Shaping a minibinder against a bacterial DNA repair methyltransferase

A protein surface that mixes hydrocarbon with charge is awkward to bind. Nonpolar groups gain from being covered, but charges and exposed backbone give up water when buried and need partners in return. The site considered here posed that problem, with leucines set among acidic, basic and neutral polar residues on helices and their adjoining loops. It belongs to a bacterial methylated-DNA--protein-cysteine methyltransferase, a protein that removes methyl groups from damaged DNA. All structures and binding effects described here were computed, and none were measured.

The target sequence was: MKYYHYYESPIGKLVIVHNDRGITNLYLAHLLQIENAIQEETDLIKEAVKQLDEYFNGLRQSFDLPLAPAGTHFQQKVWQALRNIPCGKTYSYKQIAEQIDNSKASRAIGMANNKNPILLLIPCHRVIGGNGKLVGFAAGLEVKKHLLTLEGTSYEC

The starting binder, a three-helix design of 66 residues, was: SLLEEARELYNSLNPEQKKKYSRKYKKLFKEYKRRAKGSNNKGSRDEARERFLRRLLRALRRILRQ

Predicted starting complex, target first:
């Protein structure tokens, strides 16, 4: 059974979705269609909200929440590698490719990064171009800029 | 750590105190963004961020005293 709850944030209204294994989605509410889920603030959602409050108030840099994103084996490898990027740091797609031992997969990694269903908790916003410039971001570049600034990260416009 | 201390203080606040902190945080974050955008080197940006974090902790301690 899936559960969901809305969360107001500085980057817009978000929705948190989880199943029995963990959080499956954290995304902009207007970009995610929710099906077959009960609207309820469960204990897991209460904990996620607590950590999001801490993060958006500058008091948390890493999350400790169970995640259960749905995706292909390749997507799962990419998303797991993204979770290794510390707050305040950035990686290029090439560096992510090296971490998953697939140095020629940069374009496919970019596609997997843009398919990330769990914003913030899988930190896809911490991936930038090799020249230090911002690259495409499914939630929009202004969201990406806000998150990087909140985390104390430098980037080229 | 400084951040862990600040987080514990924040979590001890009641809802009205958390609201007061969030209003102060928004003002401090806006000021931090301006200073970080104007900085030309990593050292100055790191200093601006460190100052910002210390100001957040100070705000939390003041709110708790009230």

In the starting model, the binder's first helix lay against target E54, L59 and Q61. Its second ran from target N57 to H146, T149 and L150, and its third reached target E151, G152 and S154. Each variant was built on the current lead, the best design up to that point, and compared with it. All mutations were in the binder.

The first variant carried Y21M. Binder Y21, on the second helix, packed against target N57 and L59 and hydrogen-bonded to the N57 backbone. The variant ranked far lower than the starting design and was dropped. No reliable bound arrangement emerged, so there were no new contacts to inspect. Methionine is flexible and has neither a ring nor a hydroxyl, and either loss could have mattered.

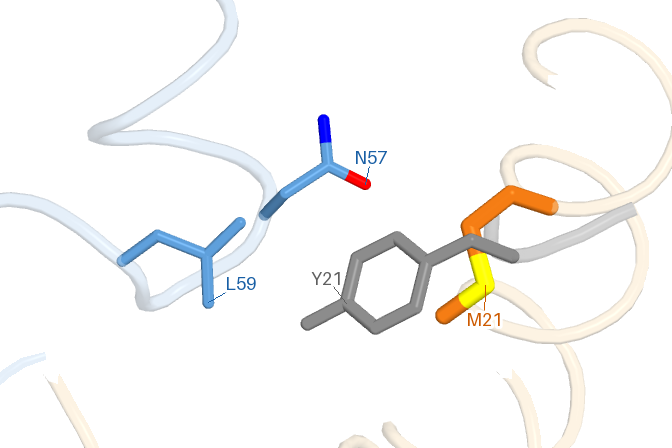
Y21M beside target N57 and L59, with the old side chain in gray, the new one in orange and target residues in blue. Here and below, any dashes link polar atoms that lie close in one sampled model; the text goes by what most predictions agree on, which may be fewer bonds.

R7L changed a first-helix arginine that lay against target E54 and L59, hydrogen-bonded to the L59 backbone and sat close to target R60. This variant was predicted to bind more tightly and became the current lead. Leucine gave up the hydrogen bond but kept the packing on E54 and L59, and binder Y10 gained contact with E54. Removing a positive charge beside R60 probably relieved repulsion, while the compact leucine still covered the nonpolar surface.

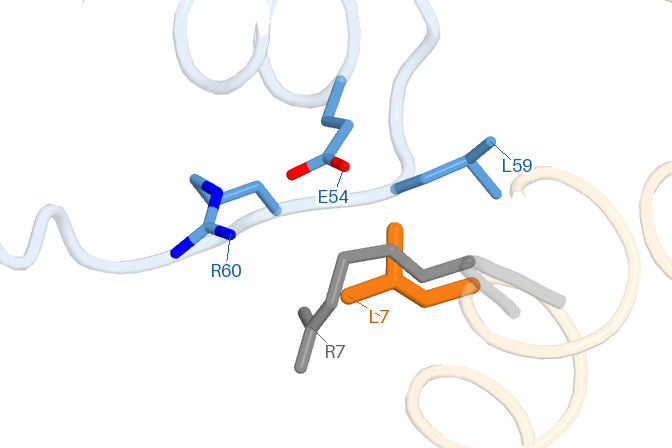
R7L with target E54, L59 and R60.

Y25K replaced a second-helix tyrosine resting on target F56, N57 and G58. The mutation was predicted to be helpful and was carried forward. Lysine still packed against N57 and now hydrogen-bonded to the F56 backbone, although binder R45 lost its hydrogen bond to target S154. An exposed backbone carbonyl is a natural partner for a lysine amino group, which may have made that bond worth more than the ring's broader contact.

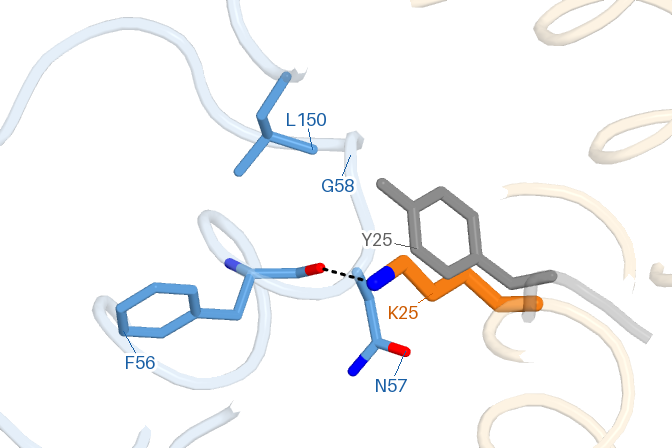
Y25K with target F56, N57, G58 and L150.

The next variant combined K25F and R49F. Binder K25 supplied the bond to the target F56 backbone, and R49, on the third helix, lay against target E151 and G152. The pair ranked far lower and was discarded, with no dependable model of the complex. Phenylalanine can neither donate a side-chain hydrogen bond nor complement a glutamate's charge, but the damage could not be assigned to either position.

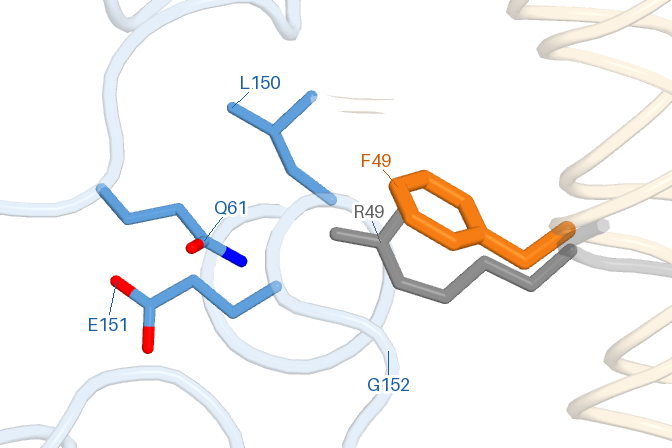
R49F, overlaid on the earlier design's pose, with target Q61, L150, E151 and G152.

Y21L was tried together with L53F. Binder Y21 still engaged target N57 and L59, whereas L53, on the third helix, only grazed target G58. This variant was predicted to bind much more weakly, and the current lead stayed. The binder had no well-defined placement. Losing the ring at position 21 was a plausible cause, given Y21M, though the added bulk at 53 could also have been responsible.

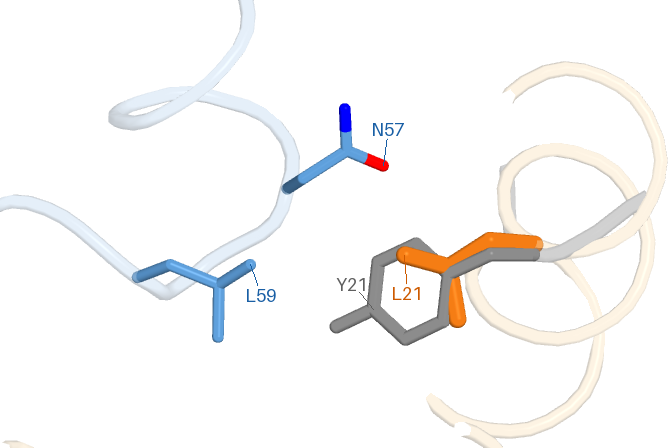
Y21L, overlaid on the earlier design's pose, with target N57 and L59.

L7M exchanged the leucine covering target E54 and L59 for another nonpolar residue of similar size. It was predicted to be very harmful and was not kept. With no credible complex to examine, the reason remained uncertain. Methionine is longer and unbranched, so leucine's shape may have mattered as well as its hydrophobicity.

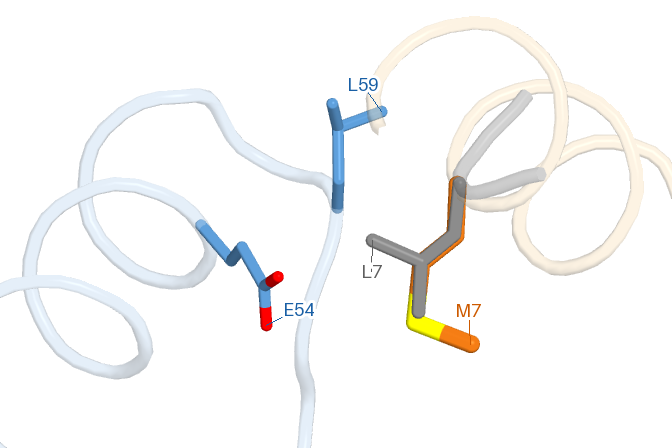
L7M, overlaid on the earlier design's pose, with target E54 and L59.

Another variant paired L7F with Y32L. Binder L7 sat on target E54 and L59, while Y32, on the second helix, packed against target T149 and hydrogen-bonded to its backbone. Together the mutations ranked far below the current lead and were set aside. No convincing binding mode was found. Leucine at 32 could not have made the tyrosine's hydrogen bond, and a ring at 7 might have fitted poorly, but this variant did not separate the two.

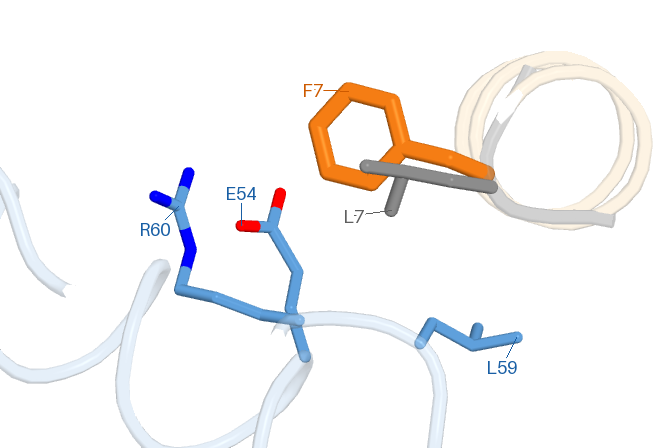
L7F with target E54, L59 and R60.

Y21I placed isoleucine where the tyrosine met target N57 and L59. Predicted binding was much weaker, so the tyrosine stayed. Again the complex could not be modelled with confidence. Methionine, leucine and isoleucine had now all appeared here in much lower-ranked variants, suggesting that nonpolar bulk could not stand in for the tyrosine's ring, its hydroxyl or both.

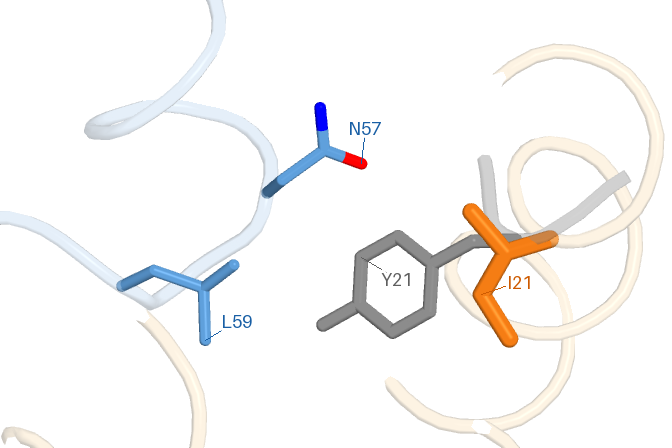
Y21I, overlaid on the earlier design's pose, with target N57 and L59.

L7F was then tested alone, replacing the leucine against target E54 and L59 while leaving binder Y32 in place. It ranked far lower, gave no trustworthy pose and was dropped. This mutation was therefore enough to account for the earlier pair's result, leaving the effect of Y32L unknown. Position 7 had accommodated a long, flexible arginine, but a broad, rigid ring apparently did not suit it.

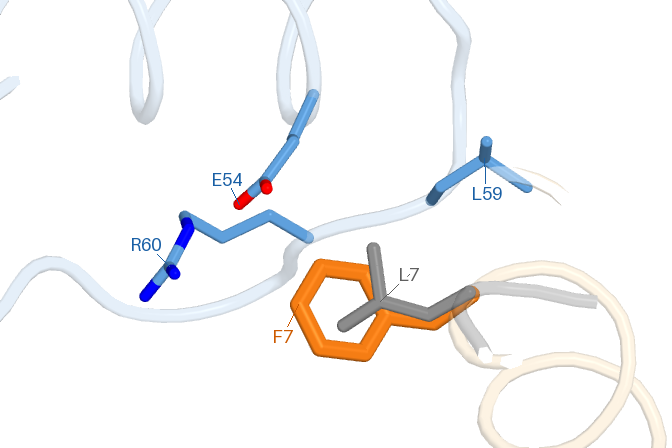
L7F, overlaid on the earlier design's pose, with target E54, L59 and R60.

L3E introduced an acid near the start of the first helix, where leucine packed against target L59 and Q61. The mutation was predicted to be strongly harmful and was rejected. Glutamate kept the Q61 contact but lost L59, while binder R45 regained its bond to target S154. A negative charge may have been unwelcome here, since a carboxylate is costly to strip of water and cannot donate a hydrogen bond to the loop's carbonyls.

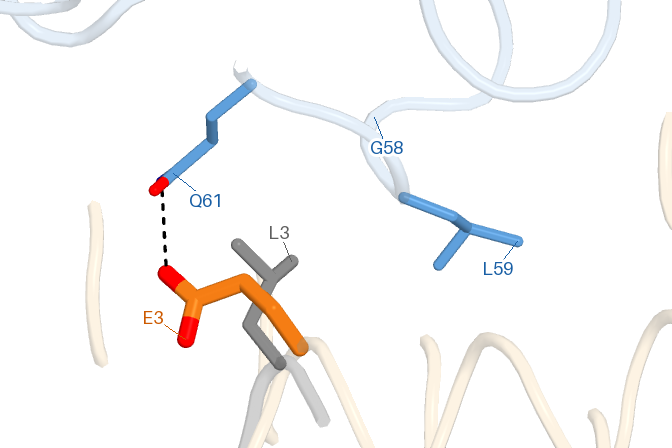
L3E with target G58, L59 and Q61.

L3R and N11R came next, both on the first helix. Binder L3 touched target L59 and Q61, and N11 by now only brushed target K50 and E54. The variant was predicted to bind much more tightly and became the current lead. R3 kept the leucine's packing and added hydrogen bonds to Q61 and the L59 backbone. R11 packed against E54 and formed a salt bridge with it, despite the nearby positive charge of target R60. Binder R45 also bonded to target S154 again. Arginine offers a hydrocarbon stem and a charged, hydrogen-donating tip, which plausibly suited both positions, though neither mutation could be credited alone.

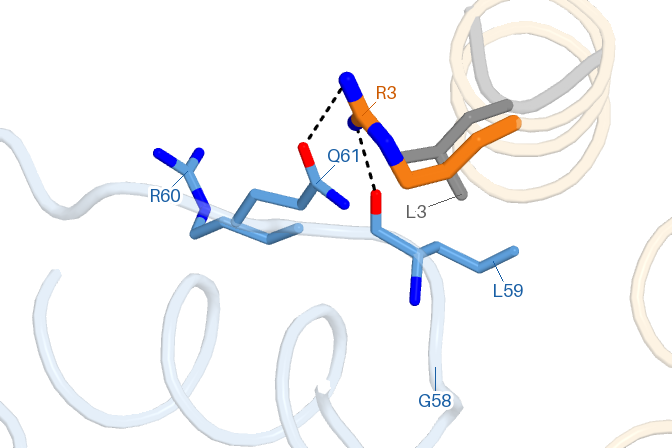
L3R with target G58, L59, R60 and Q61.

Y21F removed just the hydroxyl from the tyrosine that packed on target N57 and L59 and bonded to the N57 backbone. This variant ranked higher and took over as the current lead. F21 kept the packing against N57 but lost the backbone bond and the L59 contact. Binder Y10 gained a hydrogen bond to N57, while binder S22 lost its own. Set beside the earlier replacements, this suggested that the aromatic ring was the important feature, and that a neighbour could meet N57's need for a polar partner.

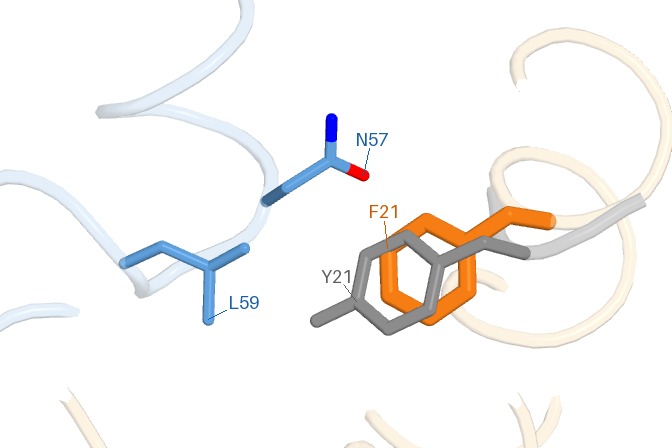
Y21F with target N57 and L59.

A6E lengthened a first-helix alanine that made only slight contact with target L59. The result ranked far lower, and alanine was retained. No bound structure could be trusted. Glutamate may have crowded the space or forced a charge against L59, a reminder that a residue with little contact is not necessarily free to change.

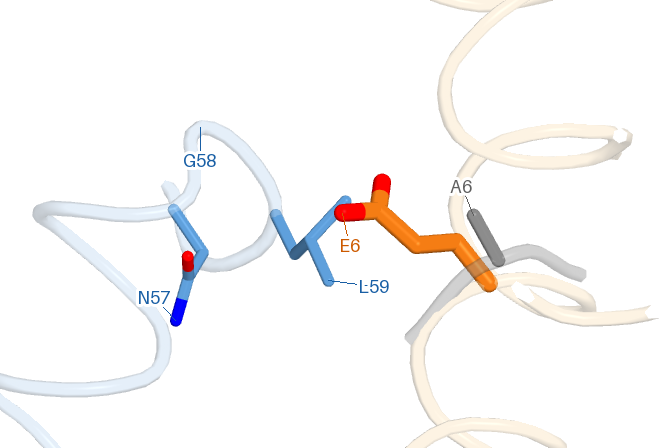
A6E, overlaid on the earlier design's pose, with target N57, G58 and L59.

F29I was combined with R45E. Binder F29, on the second helix, covered target H146, T149 and L150, and R45, on the third, packed against and hydrogen-bonded to target S154. The combination was predicted to be very harmful and was not adopted. I29 left the ring's patch and barely reached target F56, whereas E45 still bonded to S154. Binder K33 gained packing and a hydrogen bond with target H146, but binder R3 lost its bond to the L59 backbone, Y10 its bond to N57, and R11 its packing on E54. Losing the ring may have unsettled the whole interface, although the charge reversal near target E151 and E156 could have contributed.

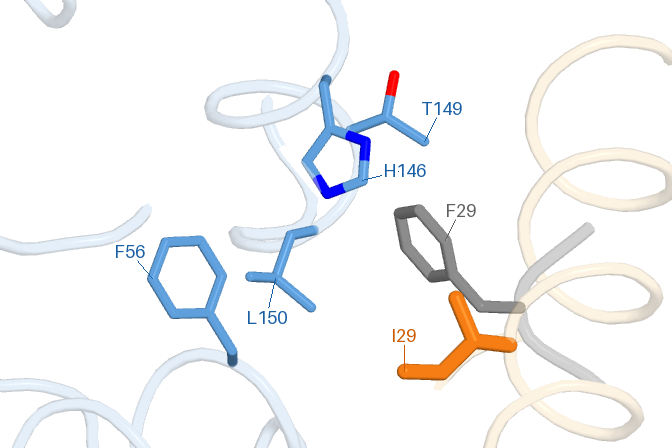
F29I with target F56, H146, T149 and L150.

S22T and R49Y altered residues that had become loosely engaged. Binder S22 just reached target N57, and R49 skimmed target G58, Q61, L150, E151 and G152. The variant was predicted to bind more tightly, and both mutations entered the current lead. T22 hydrogen-bonded to N57, and Y49 packed against E151 and G152. Binder F21 regained contact with target L59, while R3 lost its bond to the L59 backbone. Threonine's methyl group may have helped orient its hydroxyl, and glycine leaves room for a ring to lie close to the backbone. Their separate contributions were unknown, but an aromatic residue at 49 was evidently acceptable in this setting.

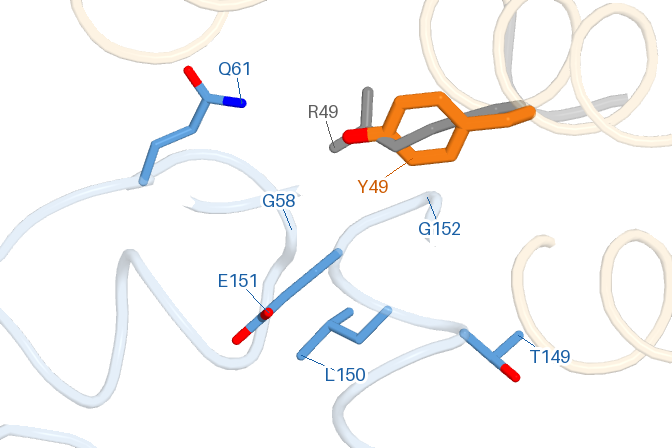
R49Y with target G58, Q61, T149, L150, E151 and G152.

R45F replaced an arginine that now lay only lightly against target S154 and E156. It ranked far below the current lead and was discarded, with no reliable docking to interpret. Such slight contacts did not explain so large an effect, although a nonpolar ring may have been a poor match for this polar, acidic edge.

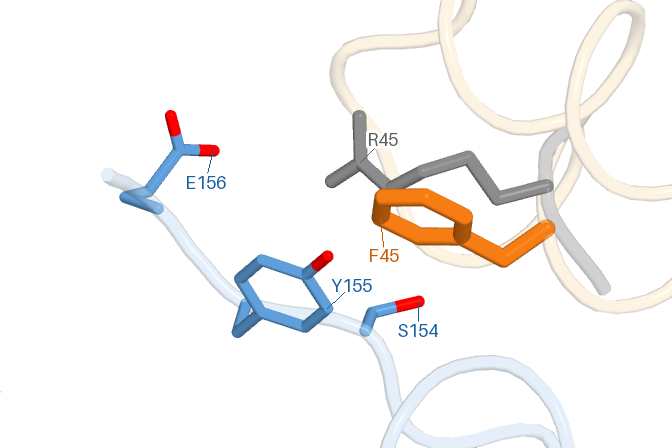
R45F, overlaid on the earlier design's pose, with target S154, Y155 and E156.

R3K swapped one basic residue for another where arginine packed on target L59 and Q61 and hydrogen-bonded to Q61. The change was predicted to be harmless, ranking about the same, and the current lead kept its arginine. Lysine retained only the packing on Q61. Glutamate had been left with that same contact and fared far worse in an earlier background, so charge probably mattered more here than touching L59.

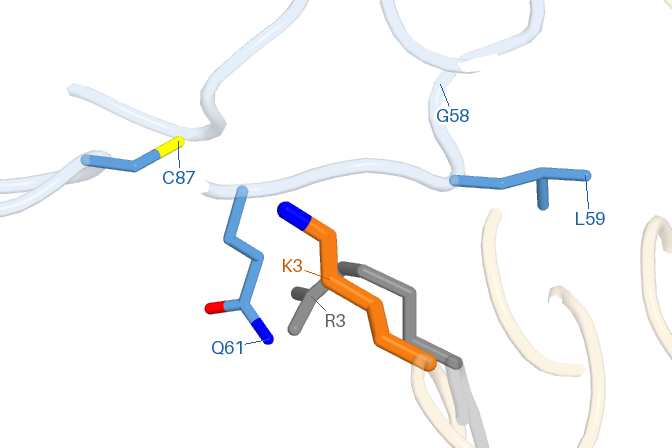
R3K with target G58, L59, Q61 and C87.

D46F put a ring in place of a third-helix aspartate at the fringe of target G152 and S154. The variant was predicted to bind much more weakly and was not kept. F46 packed against target H146 and T149, but the binder as a whole had adopted a different pose. The ring may have been drawn toward the patch that binder F29 had covered, gaining local contact at the expense of the existing arrangement.

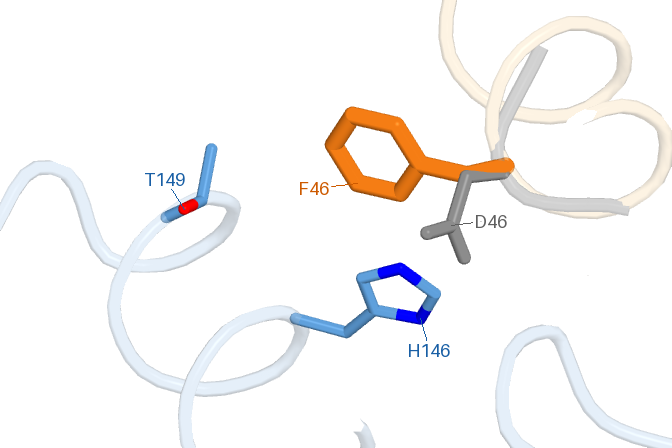
D46F, with the old binder overlaid on the variant's pose, beside target H146 and T149.

The best design overall was thus the lead established by S22T and R49Y, which also carried L3R, R7L, N11R, Y21F and Y25K. It ranked far higher than the starting binder, and its interface was predicted with confidence.

Its sequence was: SLREEALELYRSLNPEQKKKFTRKKKKLFKEYKRRAKGSNNKGSRDEAYERFLRRLLRALRRILRQ

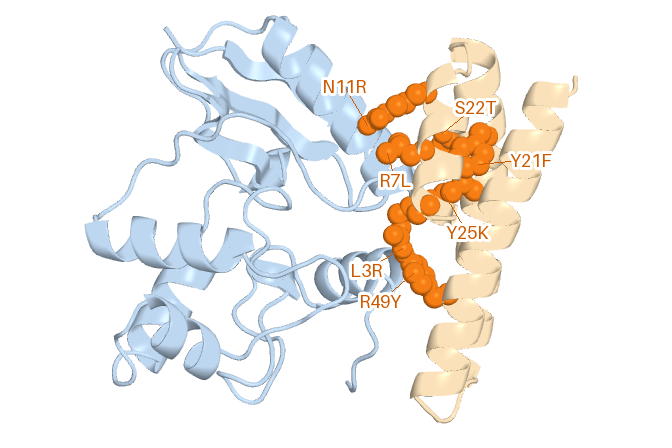
The whole final complex, with the target in pale blue, the binder in pale orange and the side chains that differ from the start as orange spheres.

For this target, the predictions favored close-fitting cover over E54, N57 and L59, surrounded by hydrogen-bond donors. On the binder's first helix, that meant leucine at 7, tyrosine at 10 and a small residue at 6, with arginine or lysine at 3 beside target Q61 and arginine at 11 paired with target E54. On the second helix, they favored an aromatic ring at 21, preferably phenylalanine, and lysine at 25 to reach the target F56 backbone. Threonine at 22, bonding to target N57, and tyrosine at 49, lying on target E151 and G152, were favored as a pair. Binder F29, Y32 and K33 held the patch around target T149, with F29 extending to H146 and L150, though none was tested alone.

The predictions argued against acids at binder positions 3 and 6, methionine or phenylalanine at 7, aliphatic residues at 21, and phenylalanine at the polar edge positions 45 and 46. Added hydrophobicity was no general remedy, and the higher-ranked designs matched each side chain's shape and charge to its own part of the site.